Student: What surface of the target does this nanobody cover?

Tutor: It covers a patch of helices, strands and loops on the protein component of ribonuclease P from an unclassified Elusimicrobiota bacterium, where hydrophobic side chains lie among lysines and arginines. Every structure and effect we discuss is a prediction, with no binding measurements involved.

Student: Here is the target: MAPDAGAVRYTFSYDERLHRDRDFQHVFKKGRKLVHPALFIYVYRRPEGGEARRLGLVTSRKVGSAVKRNRLKRRLREIFRLNKHNLAPGIDIIFVLRSAAVSLDYRQLSEIVMGLFAKAGAVL

And the starting nanobody: EVQLVESGGGLVQAGGFLRLSCELRGSDFFGIPMAWFRQAPGKEREFVAGMDPFGETEEFVKGRFTISRDNAKSTVYLQMSSLKPEDTAIYFCARPKNYDLDYDESAYAYWGRGTQVTVSS

Here is the predicted structure of the unmutated complex.
Amino acid sequence: MAPDAGAVRYTFSYDERLHRDRDFQHVFKKGRKLVHPALFIYVYRRPEGGEARRLGLVTSRKVGSAVKRNRLKRRLREIFRLNKHNLAPGIDIIFVLRSAAVSLDYRQLSEIVMGLFAKAGAVL
Amino acid sequence: EVQLVESGGGLVQAGGFLRLSCELRGSDFFGIPMAWFRQAPGKEREFVAGMDPFGETEEFVKGRFTISRDNAKSTVYLQMSSLKPEDTAIYFCARPKNYDLDYDESAYAYWGRGTQVTVSS
Repeated sequence: MAPDAGAVRYTFSYDERLHRDRDFQHVFKKGRKLVHPALFIYVYRRPEGGEARRLGLVTSRKVGSAVKRNRLKRRLREIFRLNKHNLAPGIDIIFVLRSAAVSLDYRQLSEIVMGLFAKAGAVL
Repeated sequence: EVQLVESGGGLVQAGGFLRLSCELRGSDFFGIPMAWFRQAPGKEREFVAGMDPFGETEEFVKGRFTISRDNAKSTVYLQMSSLKPEDTAIYFCARPKNYDLDYDESAYAYWGRGTQVTVSS
């Protein structure tokens, strides 16, 4: 029987998002920070493990209007959603968006994100 | 159970200065974004200053108001200088719903009770 085409889920559910301040604070305090002119990432490998890869997004008003910030966040969620199965399980990731990210198209942003994941040792 | 407690307001003459404090209680303070708003009588609340999780600031009262933080005391400050009668308002500290600062009060989930600043001419 052929594998189910839906065996790999490309959804972005509630449990794949960082919600609590405690979780953000752990990543900020203990995560590995990597910097690119357009964005930083923090990557934290949870010592308790687990399967979920969880995402948090931070912008400031300096990045641009609320419309631009929300569009940029949607792009990052999509990149995560489509690529999360290539990432190590049990990691928490925060992207910090900088103003230079506003001028990037989707492919440029995706390449930067995937490069940062690789550099952080987050890729399987 | 997150609680924001402002202090440091009072009566001051024009040209004077005040330092407002906002203590975060019920949560670890590290990396929490914070903002100051103010509301004059009969007016809408307006953004005054904010600080993101990384210490980057937005300050609307250019050259006169400065925001800072002390993580050890779980406190954010608003240093107010060259005060004018038009600065008279209730000053509120607030924490946004997410980790983004915003100028719109509707983006904020937690509010202090406010501290009155009155600037006499």

Numbering runs sequentially along each chain, without an antibody scheme. Each mutant is compared with the reference, the best design so far. What does Y99F in the binder's CDR3 do?

Tutor: Computed binding goes up. The tyrosine lies against target F24, F28 and V58 and hydrogen-bonds to D21. Phenylalanine loses that bond but touches all four, while binder P53 loses contact with target F28. This largely hydrophobic site may suit a ring with no hydroxyl to bury. The mutant becomes the reference.

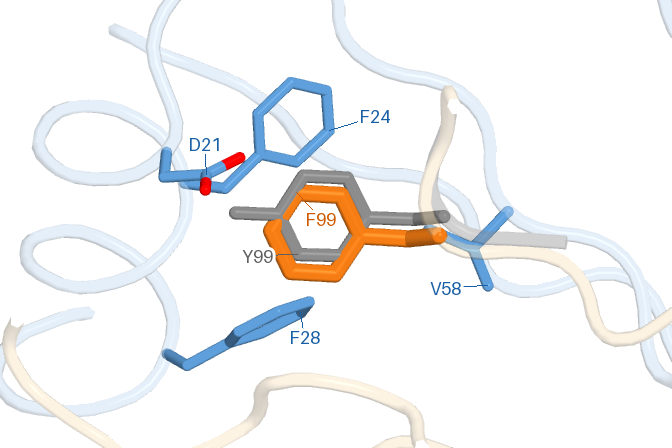
Y99F beside target D21, F24, F28 and V58, with the old side chain gray, the new one orange and target residues blue. These views use one predicted model apiece and draw its polar contacts as dashes; some don't hold up in repeat predictions, and the text doesn't count them.

Student: And L101F, in the same loop?

Tutor: It is predicted to improve binding, and is kept. Leucine only grazes target R61 and R69. Phenylalanine rests against target S60, and its backbone hydrogen-bonds to the backbones of T59 and R61. Binder D102 gains a salt bridge to R61, though binder D100 loses one bond to T59. The ring may help seat the loop.

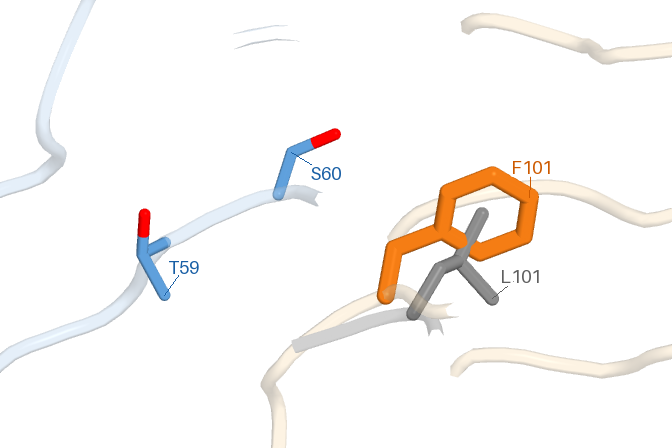
L101F with target T59 and S60.

Student: What about P53V/F54L in CDR2?

Tutor: That mutant ranks higher. Proline hardly reaches target V58, whereas valine meets F28 and V96. At binder position 54, contacts shift from target F28, Y42 and V96 to F40, V96 and R98. The two aliphatic side chains seem to share this surface well, but neither can be credited alone. Both carry forward.

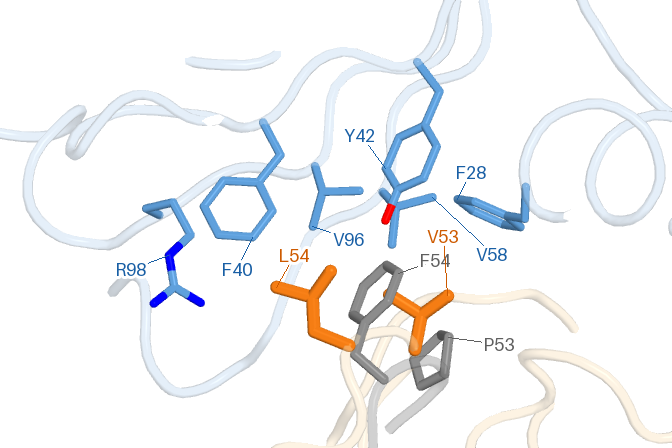
P53V/F54L with target F28, F40, Y42, V58, V96 and R98.

Student: How does D100G in CDR3 fare?

Tutor: Computed binding goes down sharply. The aspartate hydrogen-bonds to the backbone of target T59 and forms a salt bridge with K73. Glycine does neither, and binder F101 also loses its backbone bond to T59. The carboxylate appears to anchor the loop, and it stays in the reference.

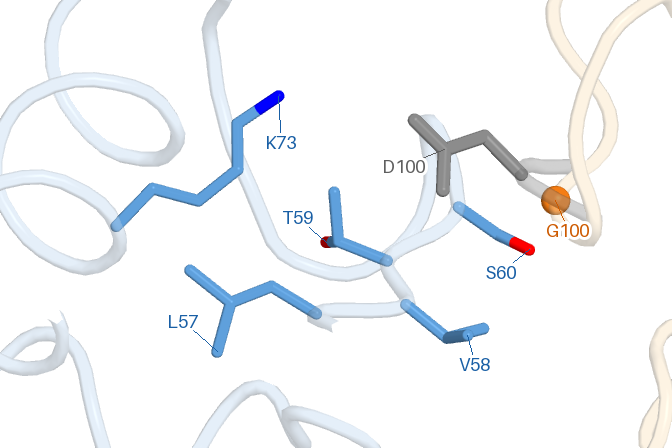
D100G with target L57, V58, T59, S60 and K73.

Student: What happens with F30Y/F99Y?

Tutor: The predicted effect is negative. In CDR1, Y30 still touches target F28 and K29 but loses the backbone bond to Q25. Binder Y99 gains hydrogen bonds to target D21 and Q25. Added bonds may not repay the cost of taking a hydroxyl out of water, although this pair alone cannot separate the mutations.

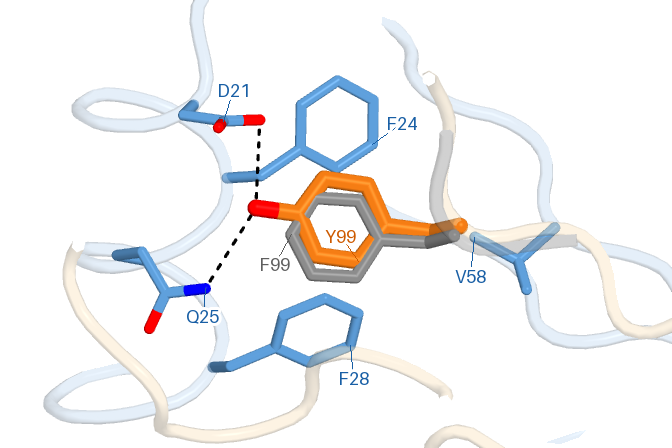
F99Y with target D21, F24, Q25, F28 and V58.

Student: And D28S/T57Y, spanning CDR1 and CDR2?

Tutor: By the model, it is far less likely to bind. In the reference, binder D28 forms a salt bridge with target K29 and a backbone bond to Q25, while binder T57 bonds through its backbone to target K62. The mutant cannot be placed reliably on the target, so lost charge and added bulk are only possible explanations.

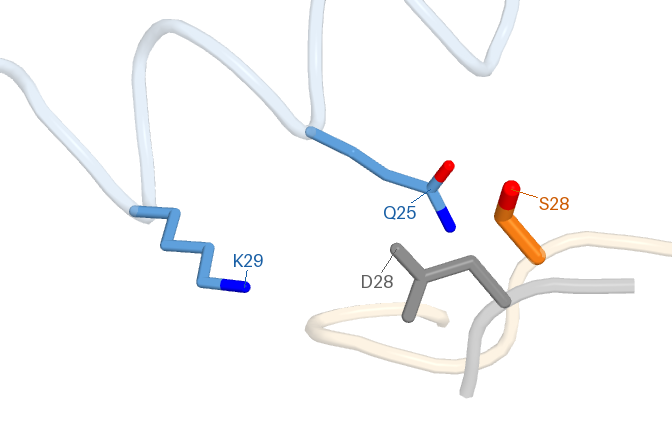
D28S with target Q25 and K29.

Student: What does I32H/F101Q do?

Tutor: It ranks lower. In CDR1, histidine reaches target D21, where isoleucine only brushed Q25. Binder Q101 retains the backbone bonds to target T59 and R61 and the contact with S60. Target K62 trades its bond with binder T57 for salt bridges with binder D52 and E56. These contacts do not explain the decline.

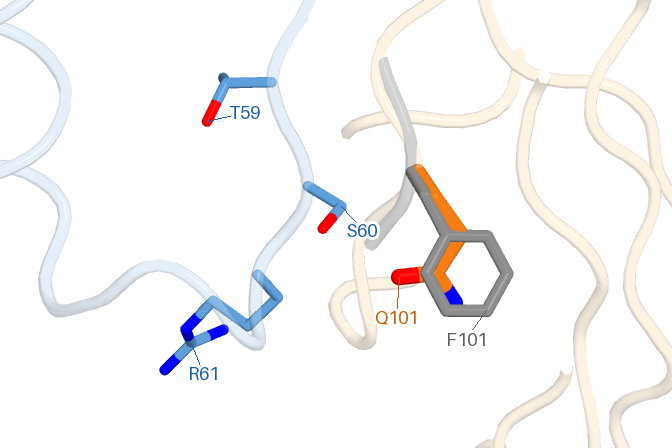
F101Q with target T59, S60 and R61.

Student: How about D28E/F30P, both in CDR1?

Tutor: The pair is predicted to impair binding severely. Glutamate preserves the salt bridge to target K29 and the backbone bond to Q25. Proline loses the ring's contacts with target F28 and K29, along with its own position's backbone bond to Q25. Lacking an amide hydrogen, proline is the likelier cause, but it is not isolated here.

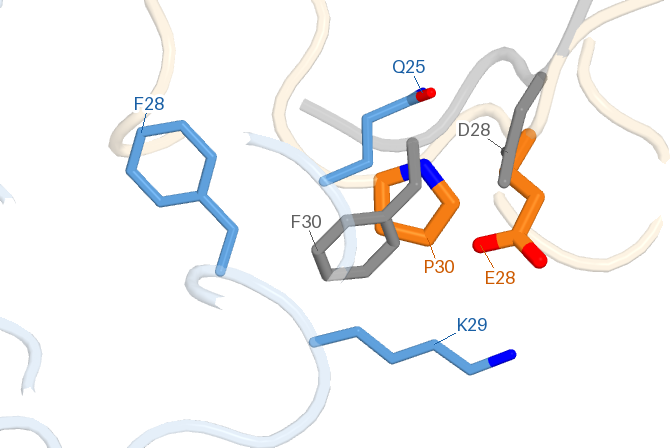
D28E/F30P with target Q25, F28 and K29.

Student: And F29K/D100G?

Tutor: It ranks far lower. Glycine again gives up the links to target T59 and K73. Binder F29 only skimmed target Q25, and the lysine finds no lasting partner. Its neighbors D28 and F30 lose their backbone bonds to Q25, and the salt bridge to target K29 goes too. D100G already causes a large drop alone, so the lysine's share is unclear.

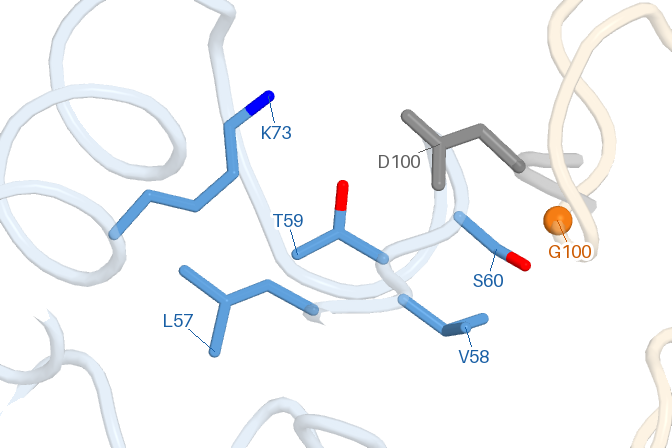
D100G with target L57, V58, T59, S60 and K73.

Student: What comes of L54P in CDR2?

Tutor: The predicted effect is strongly negative. Leucine lies against target F40, V96 and R98, whereas proline meets F28 and the nanobody shifts position. Binder F99 loses target V58, and binder D100 loses target T59. Proline's constrained backbone may reshape CDR2 enough to unseat CDR3 as well.

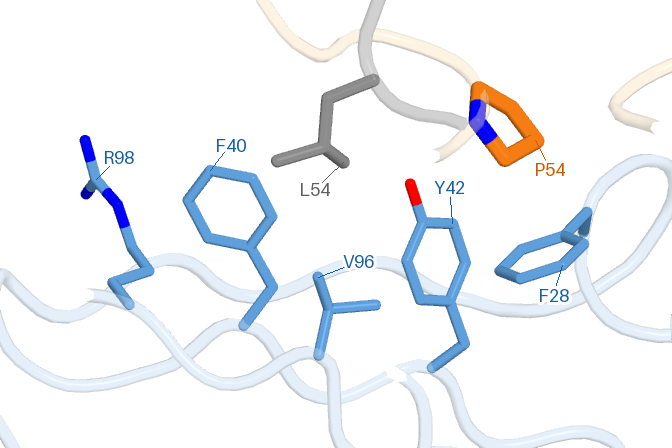
L54P with target F28, F40, Y42, V96 and R98.

Student: What about F30Q/R95K?

Tutor: Computed binding goes down. Glutamine keeps the backbone bond to target Q25 but not the ring's contacts with target F28 and K29. In CDR3, lysine preserves arginine's salt bridge to target D21. That points toward the missing ring, though R95K could contribute.

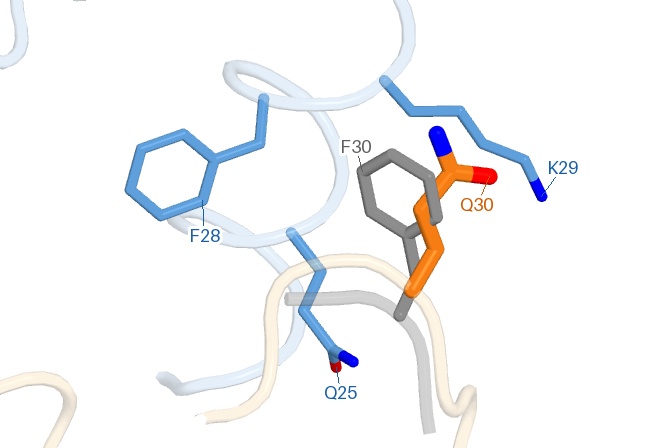
F30Q with target Q25, F28 and K29.

Student: How does F99N compare with the reference?

Tutor: The model makes it much less likely to bind. Phenylalanine nestles among target D21, F24, Q25, F28 and V58, while with asparagine no dependable arrangement of the complex emerges. A small polar amide presumably cannot fill the hydrophobic space that either aromatic ring occupies.

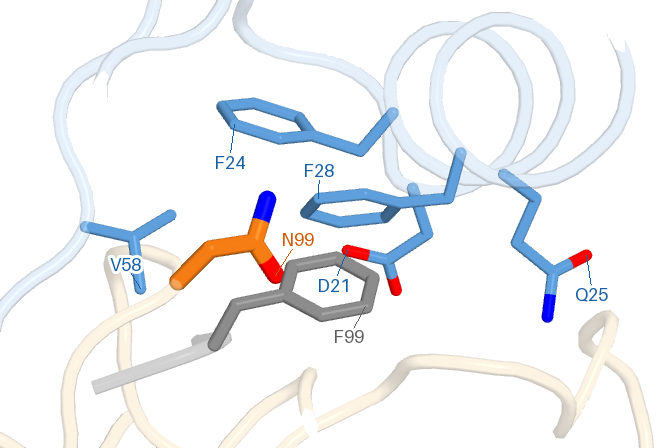
F99N with target D21, F24, Q25, F28 and V58.

Student: And F29K by itself?

Tutor: It is predicted to impair binding. Both side chains make only glancing contact with target Q25, and no contact is lost elsewhere, so the interface offers no clear reason. Perhaps the phenylalanine supports the shape of CDR1.

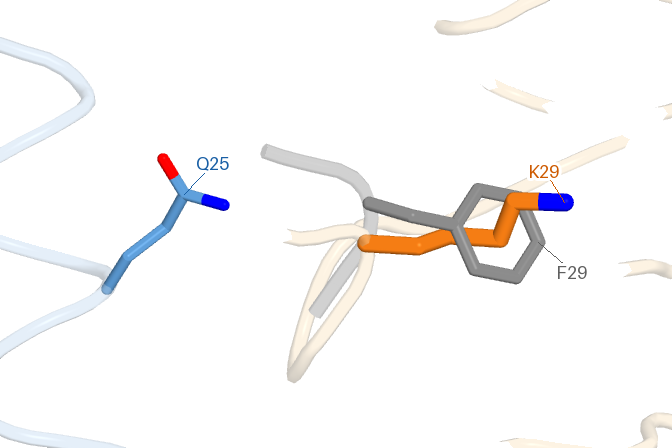
F29K with target Q25.

Student: What does F101Y/D104N do in CDR3?

Tutor: Computed binding is about unchanged, so the reference stands. Tyrosine keeps the backbone bonds to target T59 and R61, still touches S60 and also reaches K62. Binder D104 had only a marginal contact with R61, and asparagine has no consistent one. The two mutations appear tolerated together.

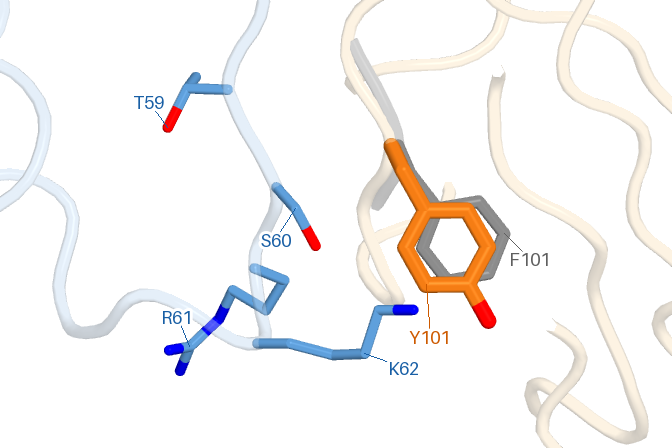
F101Y with target T59, S60, R61 and K62.

Student: And D102G?

Tutor: This mutant ranks lower. Aspartate lies against target R61 and forms a salt bridge with it, whereas glycine scarcely reaches it. Binder D52 and E56 gain salt bridges to target K62 as binder T57 loses its bond there, which apparently does not compensate.

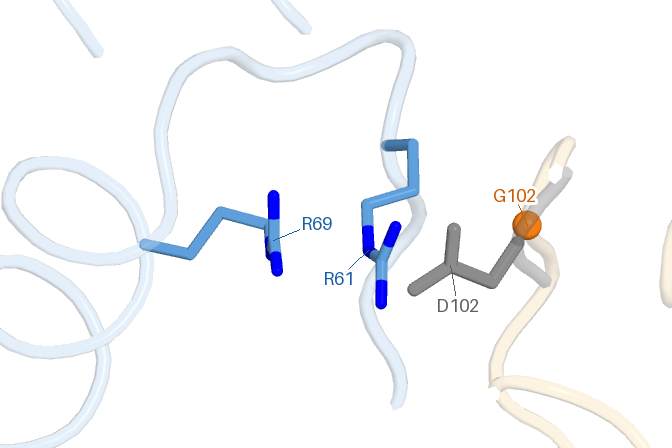
D102G with target R61 and R69.

Student: What about F30Y alone?

Tutor: The predicted effect is roughly neutral, and the mutation is not kept. Like phenylalanine, tyrosine contacts target F28 and K29 and makes the backbone bond to Q25. This suggests that F99Y drives the decline in F30Y/F99Y, in agreement with the gain from Y99F.

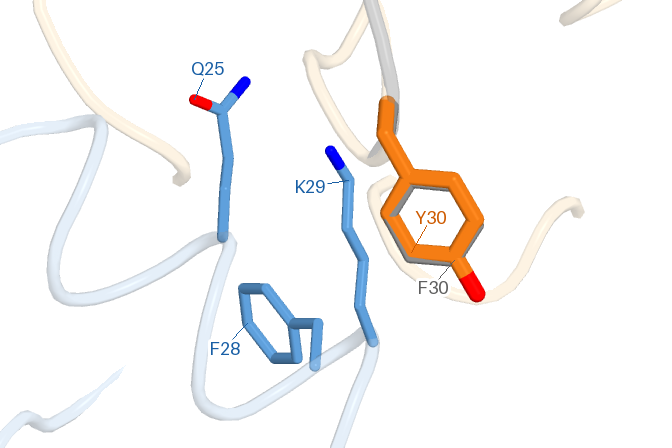
F30Y with target Q25, F28 and K29.

Student: Which design is best overall?

Tutor: P53V/F54L/Y99F/L101F, which ranks far higher than the start in predicted binding. Its sequence is: EVQLVESGGGLVQAGGFLRLSCELRGSDFFGIPMAWFRQAPGKEREFVAGMDVLGETEEFVKGRFTISRDNAKSTVYLQMSSLKPEDTAIYFCARPKNFDFDYDESAYAYWGRGTQVTVSS

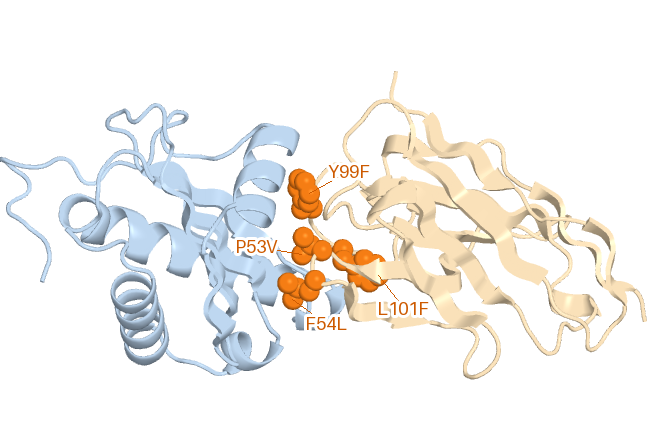
The final complex, with the target pale blue, the binder pale orange and side chains that differ from the start as orange spheres.

Student: So what does this target want from a binder?

Tutor: The predictions favor a hydrophobic center. At binder position 99, facing target F24, F28 and V58, phenylalanine does better than tyrosine and far better than asparagine. Binder V53 and L54 together cover target F28, F40 and V96. Phenylalanine or tyrosine appears to suit both binder position 30, against target F28 and K29, and binder position 101, whose backbone pairs with target T59 and R61.

Around that center, they favor complementary charges, most clearly binder D100 at target K73, then binder D102 at target R61. Binder D28 and R95 pair with target K29 and D21, respectively, though neither is changed alone. The predictions argue against glycine at binder positions 100 and 102, lysine at 29, proline at 54 and, less certainly, losing the ring at 30.